# A nanobody against a DUF2283 protein

The starting design was a 126-residue nanobody, modelled with its CDR3 lying along an exposed strand of the target and its CDR2 against a neighbouring helix. The target was a DUF2283 domain-containing protein from Candidatus Bathyarchaeota archaeon, possibly just one domain of it.

Target sequence: MIKIDSVVLDAETGKIVVNFTYDLLDGTVEKSSIAVGPLTTRDAVERMVKAAVFKRRVEVNFQDVKQLENSEIESVASL

Starting nanobody: QVQLQESGGGLVAAGGSLRLSCAASGNISSIVTMGWYRQAPGKERELVASISSDGSTNYADSVKGRFTISRDNAKNTVYLAMASLKPEDTAVYYCAAGAWNDRTTSPYTYDFDDYWGQGTQVTVSS

The two are predicted to dock like this:
Amino acid sequence: MIKIDSVVLDAETGKIVVNFTYDLLDGTVEKSSIAVGPLTTRDAVERMVKAAVFKRRVEVNFQDVKQLENSEIESVASL
Amino acid sequence: QVQLQESGGGLVAAGGSLRLSCAASGNISSIVTMGWYRQAPGKERELVASISSDGSTNYADSVKGRFTISRDNAKNTVYLAMASLKPEDTAVYYCAAGAWNDRTTSPYTYDFDDYWGQGTQVTVSS
Repeated sequence: MIKIDSVVLDAETGKIVVNFTYDLLDGTVEKSSIAVGPLTTRDAVERMVKAAVFKRRVEVNFQDVKQLENSEIESVASL
Repeated sequence: QVQLQESGGGLVAAGGSLRLSCAASGNISSIVTMGWYRQAPGKERELVASISSDGSTNYADSVKGRFTISRDNAKNTVYLAMASLKPEDTAVYYCAAGAWNDRTTSPYTYDFDDYWGQGTQVTVSS
């Protein structure tokens, strides 16, 4: 689930800032923001927000999987 | 930095077809969305079609059913197949991309820059 909390024009950069809330796959809730160009359409904003959430979920999963680094695990051949 | 190069524009009779191409180069792994915009004389630039990195597409109502956007990942190229062309489709067509930036000075969690091609003319004669 992704919720758009606010959309504002940043006068310093001229970009549209979109603030949003999303869940991670474990149910944790995070807040984030993106900045896009002023001619960016509504549909492009939606796609960019979805892409940002996907990127964040991959980053979190990578950090979780990275905990295996230098560990030893059982051989699957003994099933 | 992303560079975009359009091709495939030209003159076509009403009811005809045309395919535009947009080749991306540079930091192509940062691209999230690519699309086509058009600008007719005296009008504002408007979205025609977009495609995201996950393959989802969007179309302006005025071109739905007639235009198809697609992507060839091996060539880093986006296409706009235009069919049933009308004189109203006459415009300069611009390829555009939204891409991540990695500037350390950004105040945003995710920051995007827009990149634009130089445009290609499409003229539909009656």

Nothing was measured in a lab: the structures were computed, and each effect was judged from the predicted interface. Numbering runs sequentially along each chain, without an antibody scheme, and all substitutions are in the binder.

In the starting model, binder Y110 and F112 paired backbone to backbone with the target strand at S33 and A35. Binder D111 and D113 formed salt bridges with target K15, while W100 rested on the helix at target A51, A52 and K55. CDR2 met target D43 and R47, and the framework touched target L39 and T41.

## Where the three loops meet the target

The first design carried S29F+T33A+T104V+Y108G. Binder S29 and T104 had no steady contacts, and T33 only brushed target R47 and M48. Y108, in CDR3, hydrogen-bonded to target D10 and lay against V17 and A35. The set lowered predicted affinity and left no reliable pose. Losing the tyrosine ring was a plausible cause, though it was not isolated.

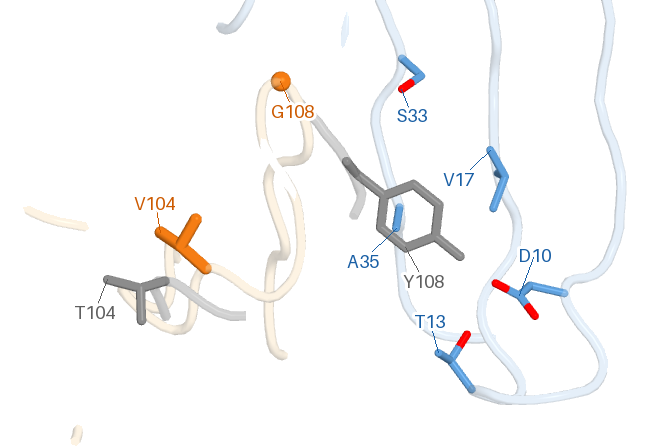
Y108G and T104V, laid onto the earlier pose near target D10, V17 and A35, with old side chains gray, new ones orange and target residues blue. Each close-up shows one of several predicted models, with close polar atoms joined by dashes; the discussion ignores those that don't recur across predictions.

S56T+Y108G removed the same ring and altered a CDR2 serine whose backbone bonded to target R47. The predicted outcome for target engagement was a loss, again without a dependable pose. Suspicion of the glycine grew, but S56T could also have contributed.

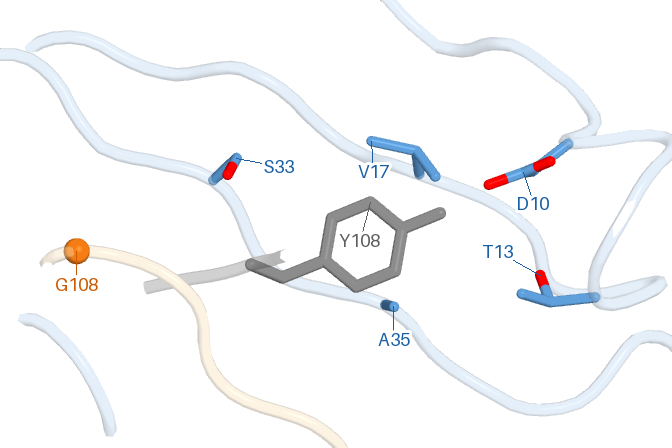
Y108G, laid onto the earlier pose beside target D10, V17 and A35.

V32L+G98D changed two residues facing the helix: V32 in CDR1 grazed target A51, and G98 in CDR3 grazed M48. In predicted binding, the advantage stayed with the starting design. The variant could not be placed confidently. An acid beside a methionine may have been unwelcome, or the leucine too large.

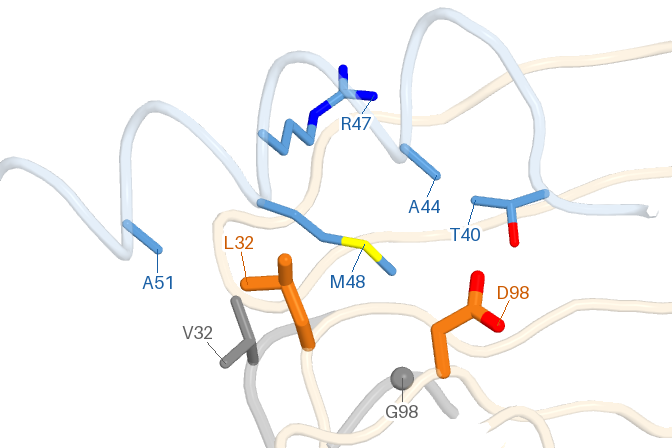
V32L and G98D near target R47, M48 and A51.

S56T+N58D stayed within CDR2, where S56 reached target R47 and N58 hydrogen-bonded to target D43. The pair reduced predicted affinity, and the pose became uncertain. Aspartate lacks asparagine's hydrogen-bond donor, but the cause remained open.

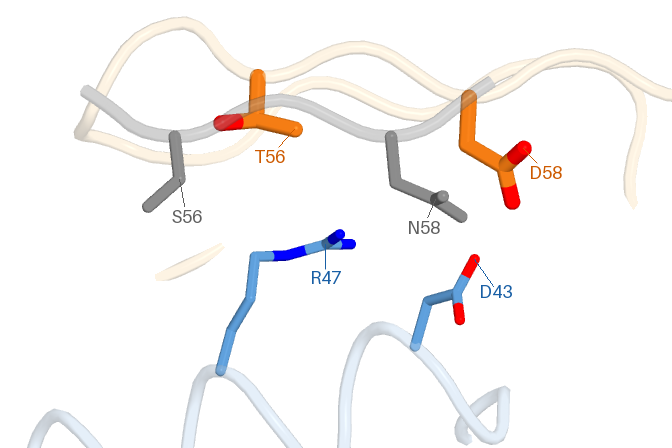
N58D and S56T beside target D43 and R47.

Next came S52M+T57I+Y108F+D111P. Binder S52 and T57 both touched target R47, Y108 bonded to D10, and D111 paired with K15. Modelled engagement suffered, with no trustworthy pose. A hydroxyl and a salt bridge had gone, and proline had entered the strand-pairing segment, so several explanations were possible.

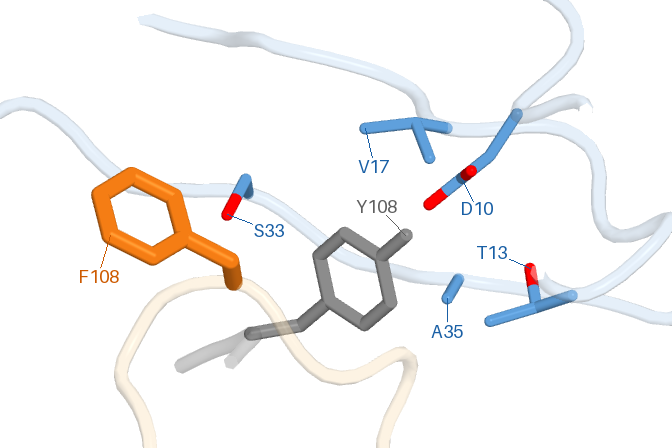
Y108F, laid onto the earlier pose near target D10, V17 and A35.

N58E+F112I replaced the asparagine beside target D43 and a phenylalanine nestled against target I34, V36 and M48. Against the starting design, predicted binding favored the variant, which became the best design so far. I112 kept the phenylalanine's contacts, while E58 hydrogen-bonded to target T41 despite the like charge of D43 nearby. In the framework, binder Y37 left T41 to bond with the backbone of target L39, and R45 settled against L39. The longer reach of glutamate may have helped, though neither substitution was tested alone.

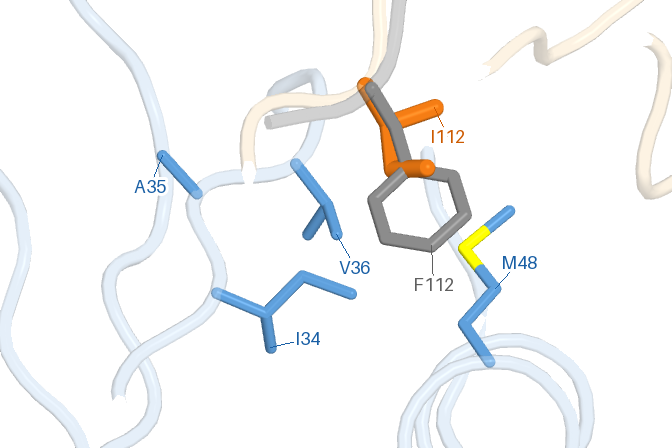
F112I among target I34, A35, V36 and M48.

## The strand edge and the helix face

E58Y+Y108P was built on that design. Binder E58 held target T41, and Y108, placed differently in this model, touched target E30 and R56 and paired with the backbone of S33. Predicted affinity fell sharply, and no convincing pose emerged. Proline has no backbone NH to offer a strand, and tyrosine may have crowded position 58.

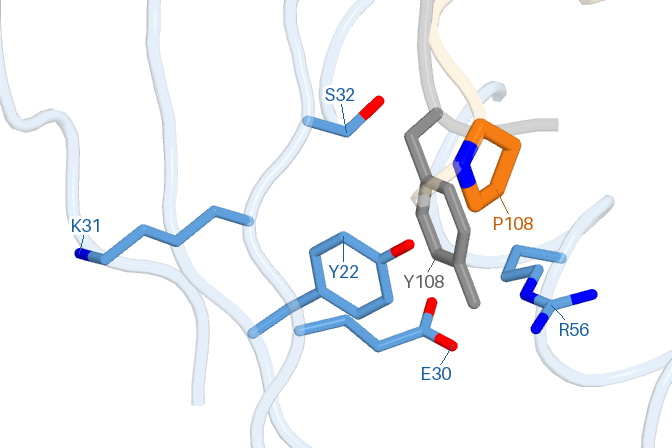
Y108P near target E30, S32 and R56.

Y108H+Y110V changed that tyrosine again, along with Y110, which paired with the strand and leaned on target F20, I34 and A52. The predicted result for engagement was a large loss, with the pose unresolved. Valine suits a strand, but probably could not cover the surface that the ring had.

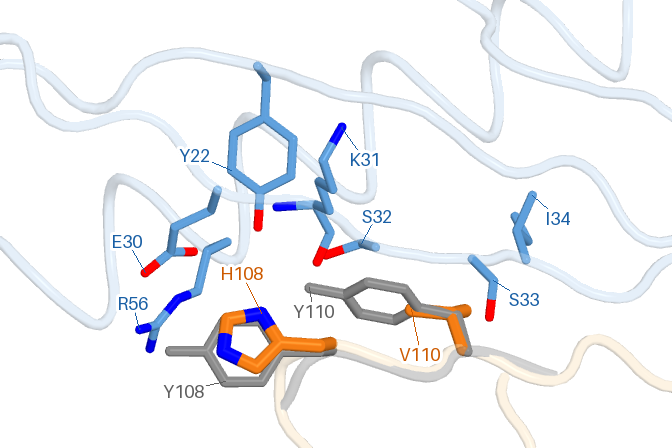
Y110V and Y108H near target S33, I34 and R56.

T33E+T109N replaced two lightly engaged threonines, one in CDR1 skimming target M48 and one in CDR3 skimming target S33. Here the predicted advantage went to the variant by a wide margin, making it the best design so far. E33 formed a salt bridge with target R47 and rested on M48. N109 hydrogen-bonded to target S32 and S33 and joined the backbone pairing. Both seemed to supply well-matched polar partners, so the credit could not be divided. In this model binder E58 also reached R47, and Y108 lay by target D10 again.

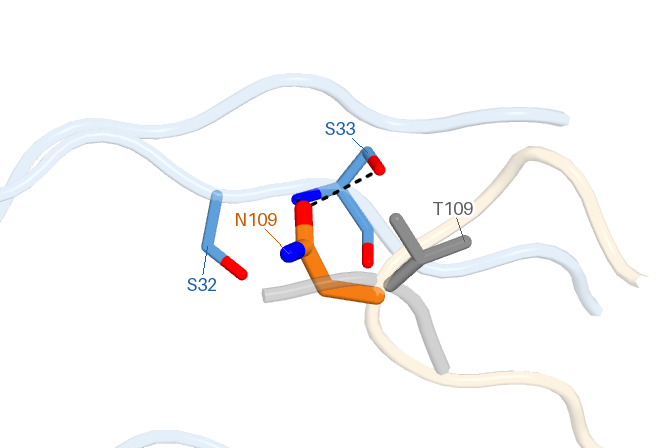
T109N beside target S32 and S33.

E33T+E58N restored the starting residues in place of both glutamates that paired with target R47, one of which also bonded to T41. This cut predicted affinity steeply and left no credible pose. N109 and I112 were still present, which suggested that at least one of the acids mattered greatly.

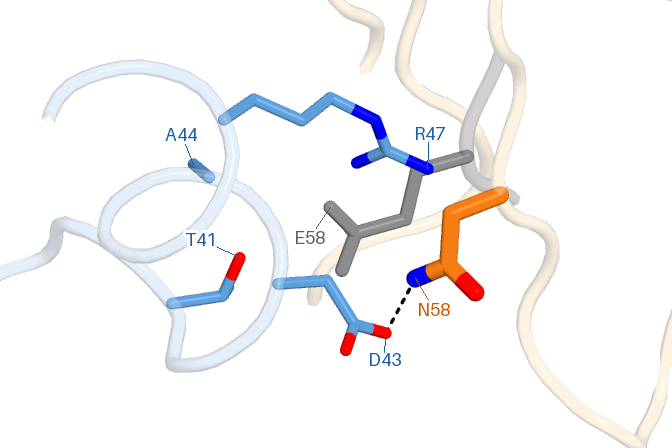
E58N near target T41, D43 and R47.

S56D+P107R altered a serine now only just touching target R47 and a CDR3 proline with no steady partner. Predicted engagement was essentially unchanged, and the pair was not kept. D56 hardly reached R47, while R107 lay against the like-charged target R56. Neither new charge had found a salt bridge, which may explain the tie.

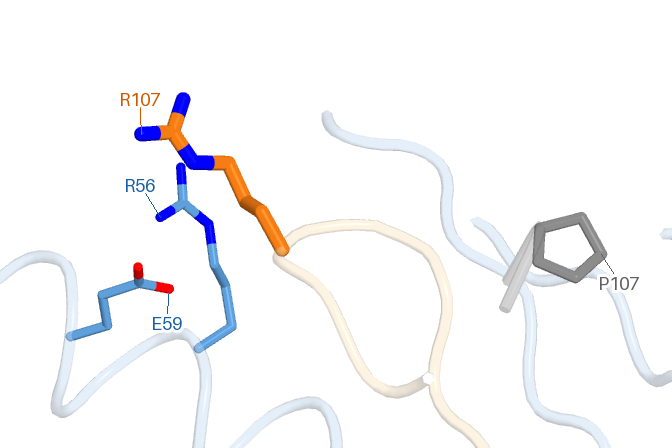
P107R near target R56 and E59, with the old binder laid onto the new pose.

S52T+D114L also changed marginal contacts: binder S52 brushed target R47, and D114 brushed G37 and P38. The best design so far held a large advantage in predicted binding, and the variant had no reliable pose. Such faint contacts did not explain so large an effect.

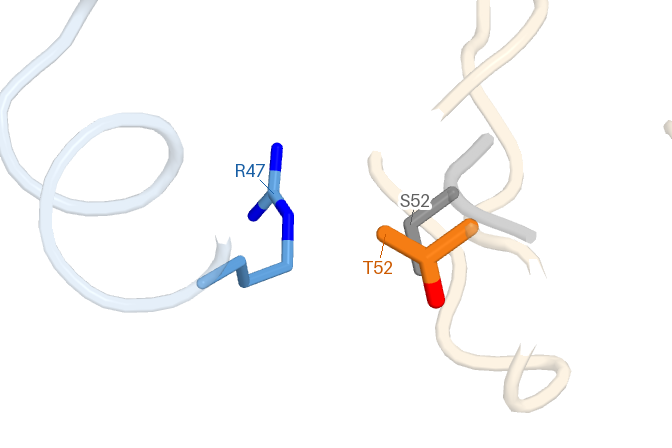
S52T beside target R47.

## CDR3 and its charged neighbours

G98A+P107R+Y108W+D111E lay wholly in CDR3. Binder G98 and P107 had no steady contacts, Y108 bonded to target D10 and covered V17, S33 and A35, and D111 paired with K15. Together they raised predicted affinity, and all were carried forward in the new best design so far.

W108 spread over target D10, V17, S33 and A35. R107 now formed salt bridges with target D10 and E12. E111 kept the bridge to K15 and also lay along it, while A98 just reached M48. Since R107 had earlier faced R56, its usefulness probably depended on how the surrounding loop sat.

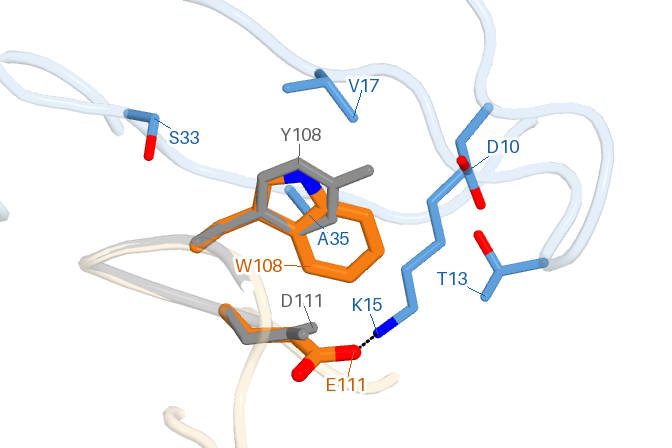
Y108W and D111E near target D10, K15, V17 and A35.

E58A+E111L removed two acids, the first engaging target T41 and R47 and the second K15. The computed outcome for engagement was a loss. A58 made no steady contact, and binder Y37 lost its bond to target L39. L111 still touched K15, and A35 too, but nonpolar contact apparently did not make up for the missing polar bonds.

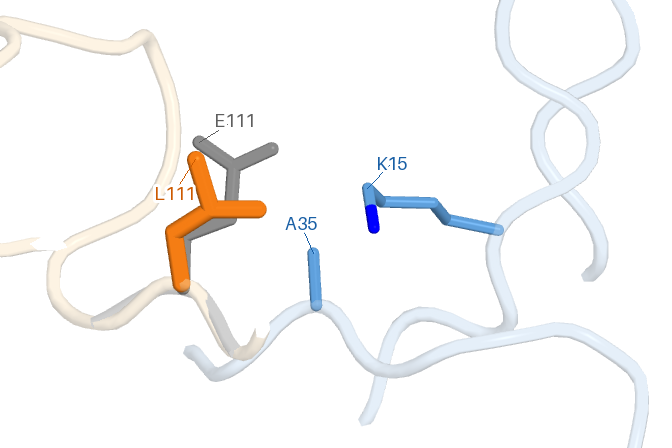
E111L beside target K15 and A35.

N109Y+I112F replaced the asparagine bonded to target S32 and S33 and the isoleucine against I34, V36 and M48. Predicted binding favored the best design so far. F112 matched the isoleucine's contacts, but Y109 merely rested on target A35, and binder R107 left D10 and E12. The lost hydrogen bonds at 109 looked the likelier cause.

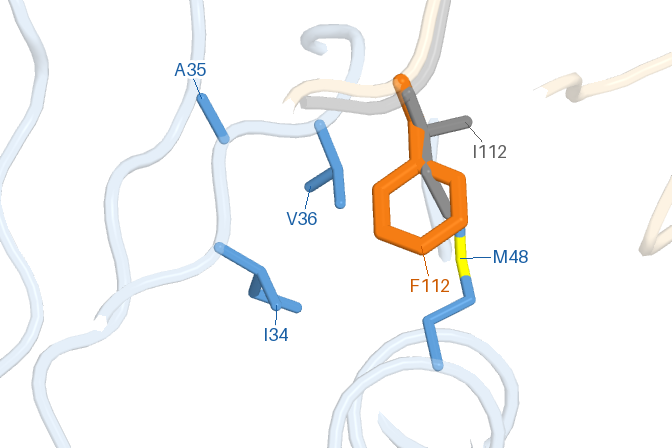
I112F among target I34, A35, V36 and M48.

W108T+N109S shrank both the ring covering target V17 and A35 and the asparagine at the strand edge. This lowered predicted affinity. T108 paired with the backbone of target S33, which S109 scarcely touched, and binder R107 swung toward target E30 and R56. The loop appeared to have slipped, perhaps because the ring no longer anchored it.

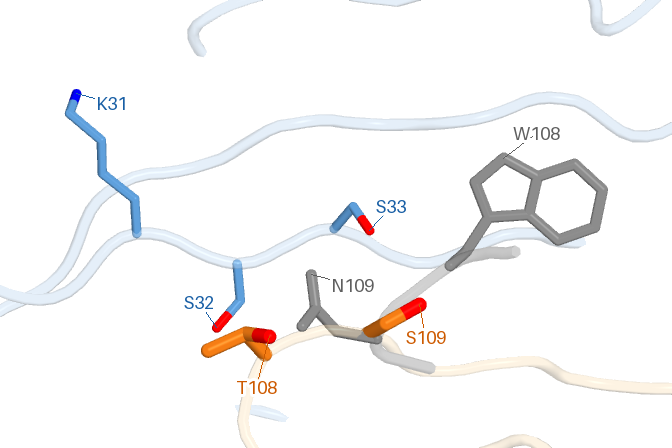
W108T and N109S near target K31, S32 and S33, with the old binder laid onto the new pose.

E33V+W108M changed the CDR1 partner of target R47 and the same tryptophan. Predicted engagement dropped heavily. V33 touched target M48 but offered R47 no charge. M108 bonded to S33 through its backbone, and binder R107 again lost D10 and E12. The missing salt bridge may explain why this fall exceeded the previous one, although it was not isolated.

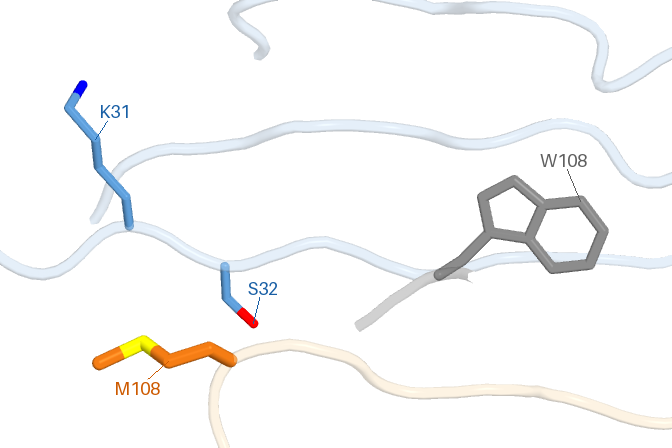
W108M near target K31 and S32, with the old binder laid onto the new pose.

E111Q+I112R altered the acid paired with target K15 and the isoleucine against I34, V36 and M48. The predicted advantage lay strongly with the best design so far. Q111 touched K15 without a salt bridge, and binder D113 lost its bridge too. R112 kept the backbone pairing with target A35 but left I34 and reached toward T40. Placing a charge in that nonpolar patch while uncoupling K15 was probably costly.

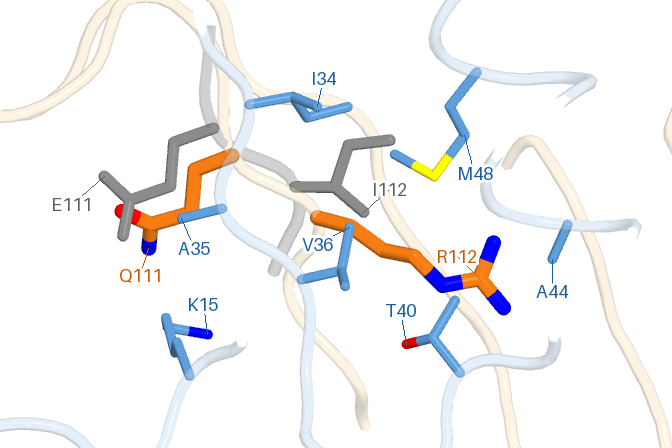
I112R and E111Q near target K15, I34, V36 and M48.

E58D+W108Y+N109P+D114E changed the partners of target T41 and R47, of V17 and A35, and of S32 and S33, plus an aspartate grazing G37 and P38. The combination lowered predicted affinity. D58 kept the bridge to R47 but lost T41, and P109 touched S33 without hydrogen bonds. Y108 bonded to D10, and E114 rested on G37. The shorter acid and the proline seemed the likeliest liabilities.

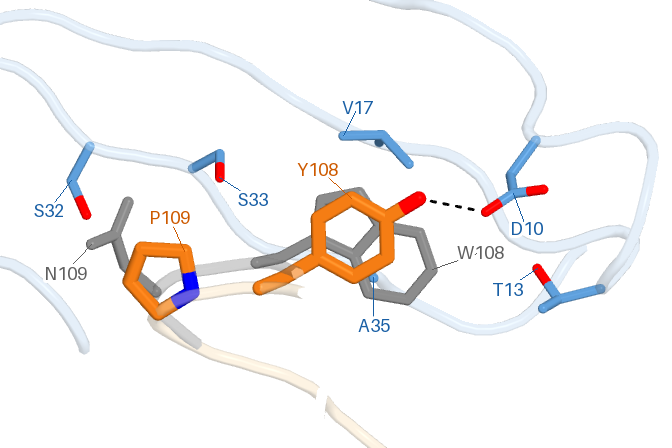
W108Y and N109P near target D10, V17, S32 and S33.

## The whole interface

The best design overall carried T33E+N58E+G98A+P107R+Y108W+T109N+D111E+F112I. Its predicted binding was far better than that of the starting design, and its interface was modelled with confidence.

Final nanobody: QVQLQESGGGLVAAGGSLRLSCAASGNISSIVEMGWYRQAPGKERELVASISSDGSTEYADSVKGRFTISRDNAKNTVYLAMASLKPEDTAVYYCAAAAWNDRTTSRWNYEIDDYWGQGTQVTVSS

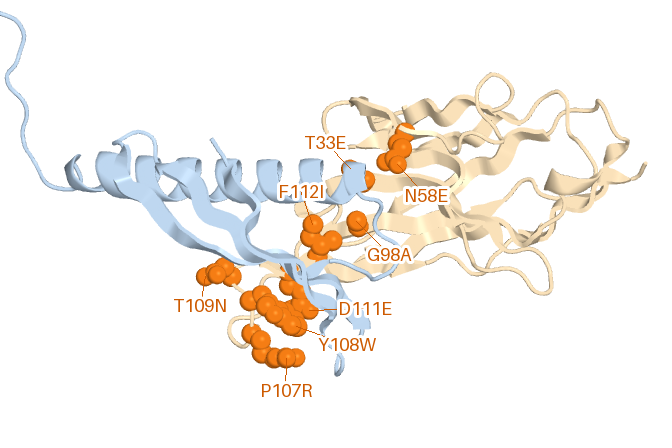
The final complex, with the target pale blue, the binder pale orange and side chains that differ from the start as orange spheres.

Because substitutions always came in groups, the preferences at single positions are inferences. The predictions favored a CDR3 that extended the target's sheet at S33 and A35, with asparagine at binder position 109 bonding to target S32 and S33. They favored a large aromatic at 108 over target V17 and A35, and a hydrophobic residue at 112 against I34, V36 and M48. Binder Y110 and W100 covered target I34, A52 and K55, while the framework held L39 and T41.

Around that core, the predictions favored matched charges: glutamates at binder 33 and 58 for target R47, with 58 long enough to reach T41, and acids at 111 and 113 for target K15. Arginine at 107 appeared useful when it faced target D10 and E12. The predictions argued against stripping those acids, shrinking the rings at 108 or 110, putting a charge at 112, or introducing proline where CDR3 pairs with the strand.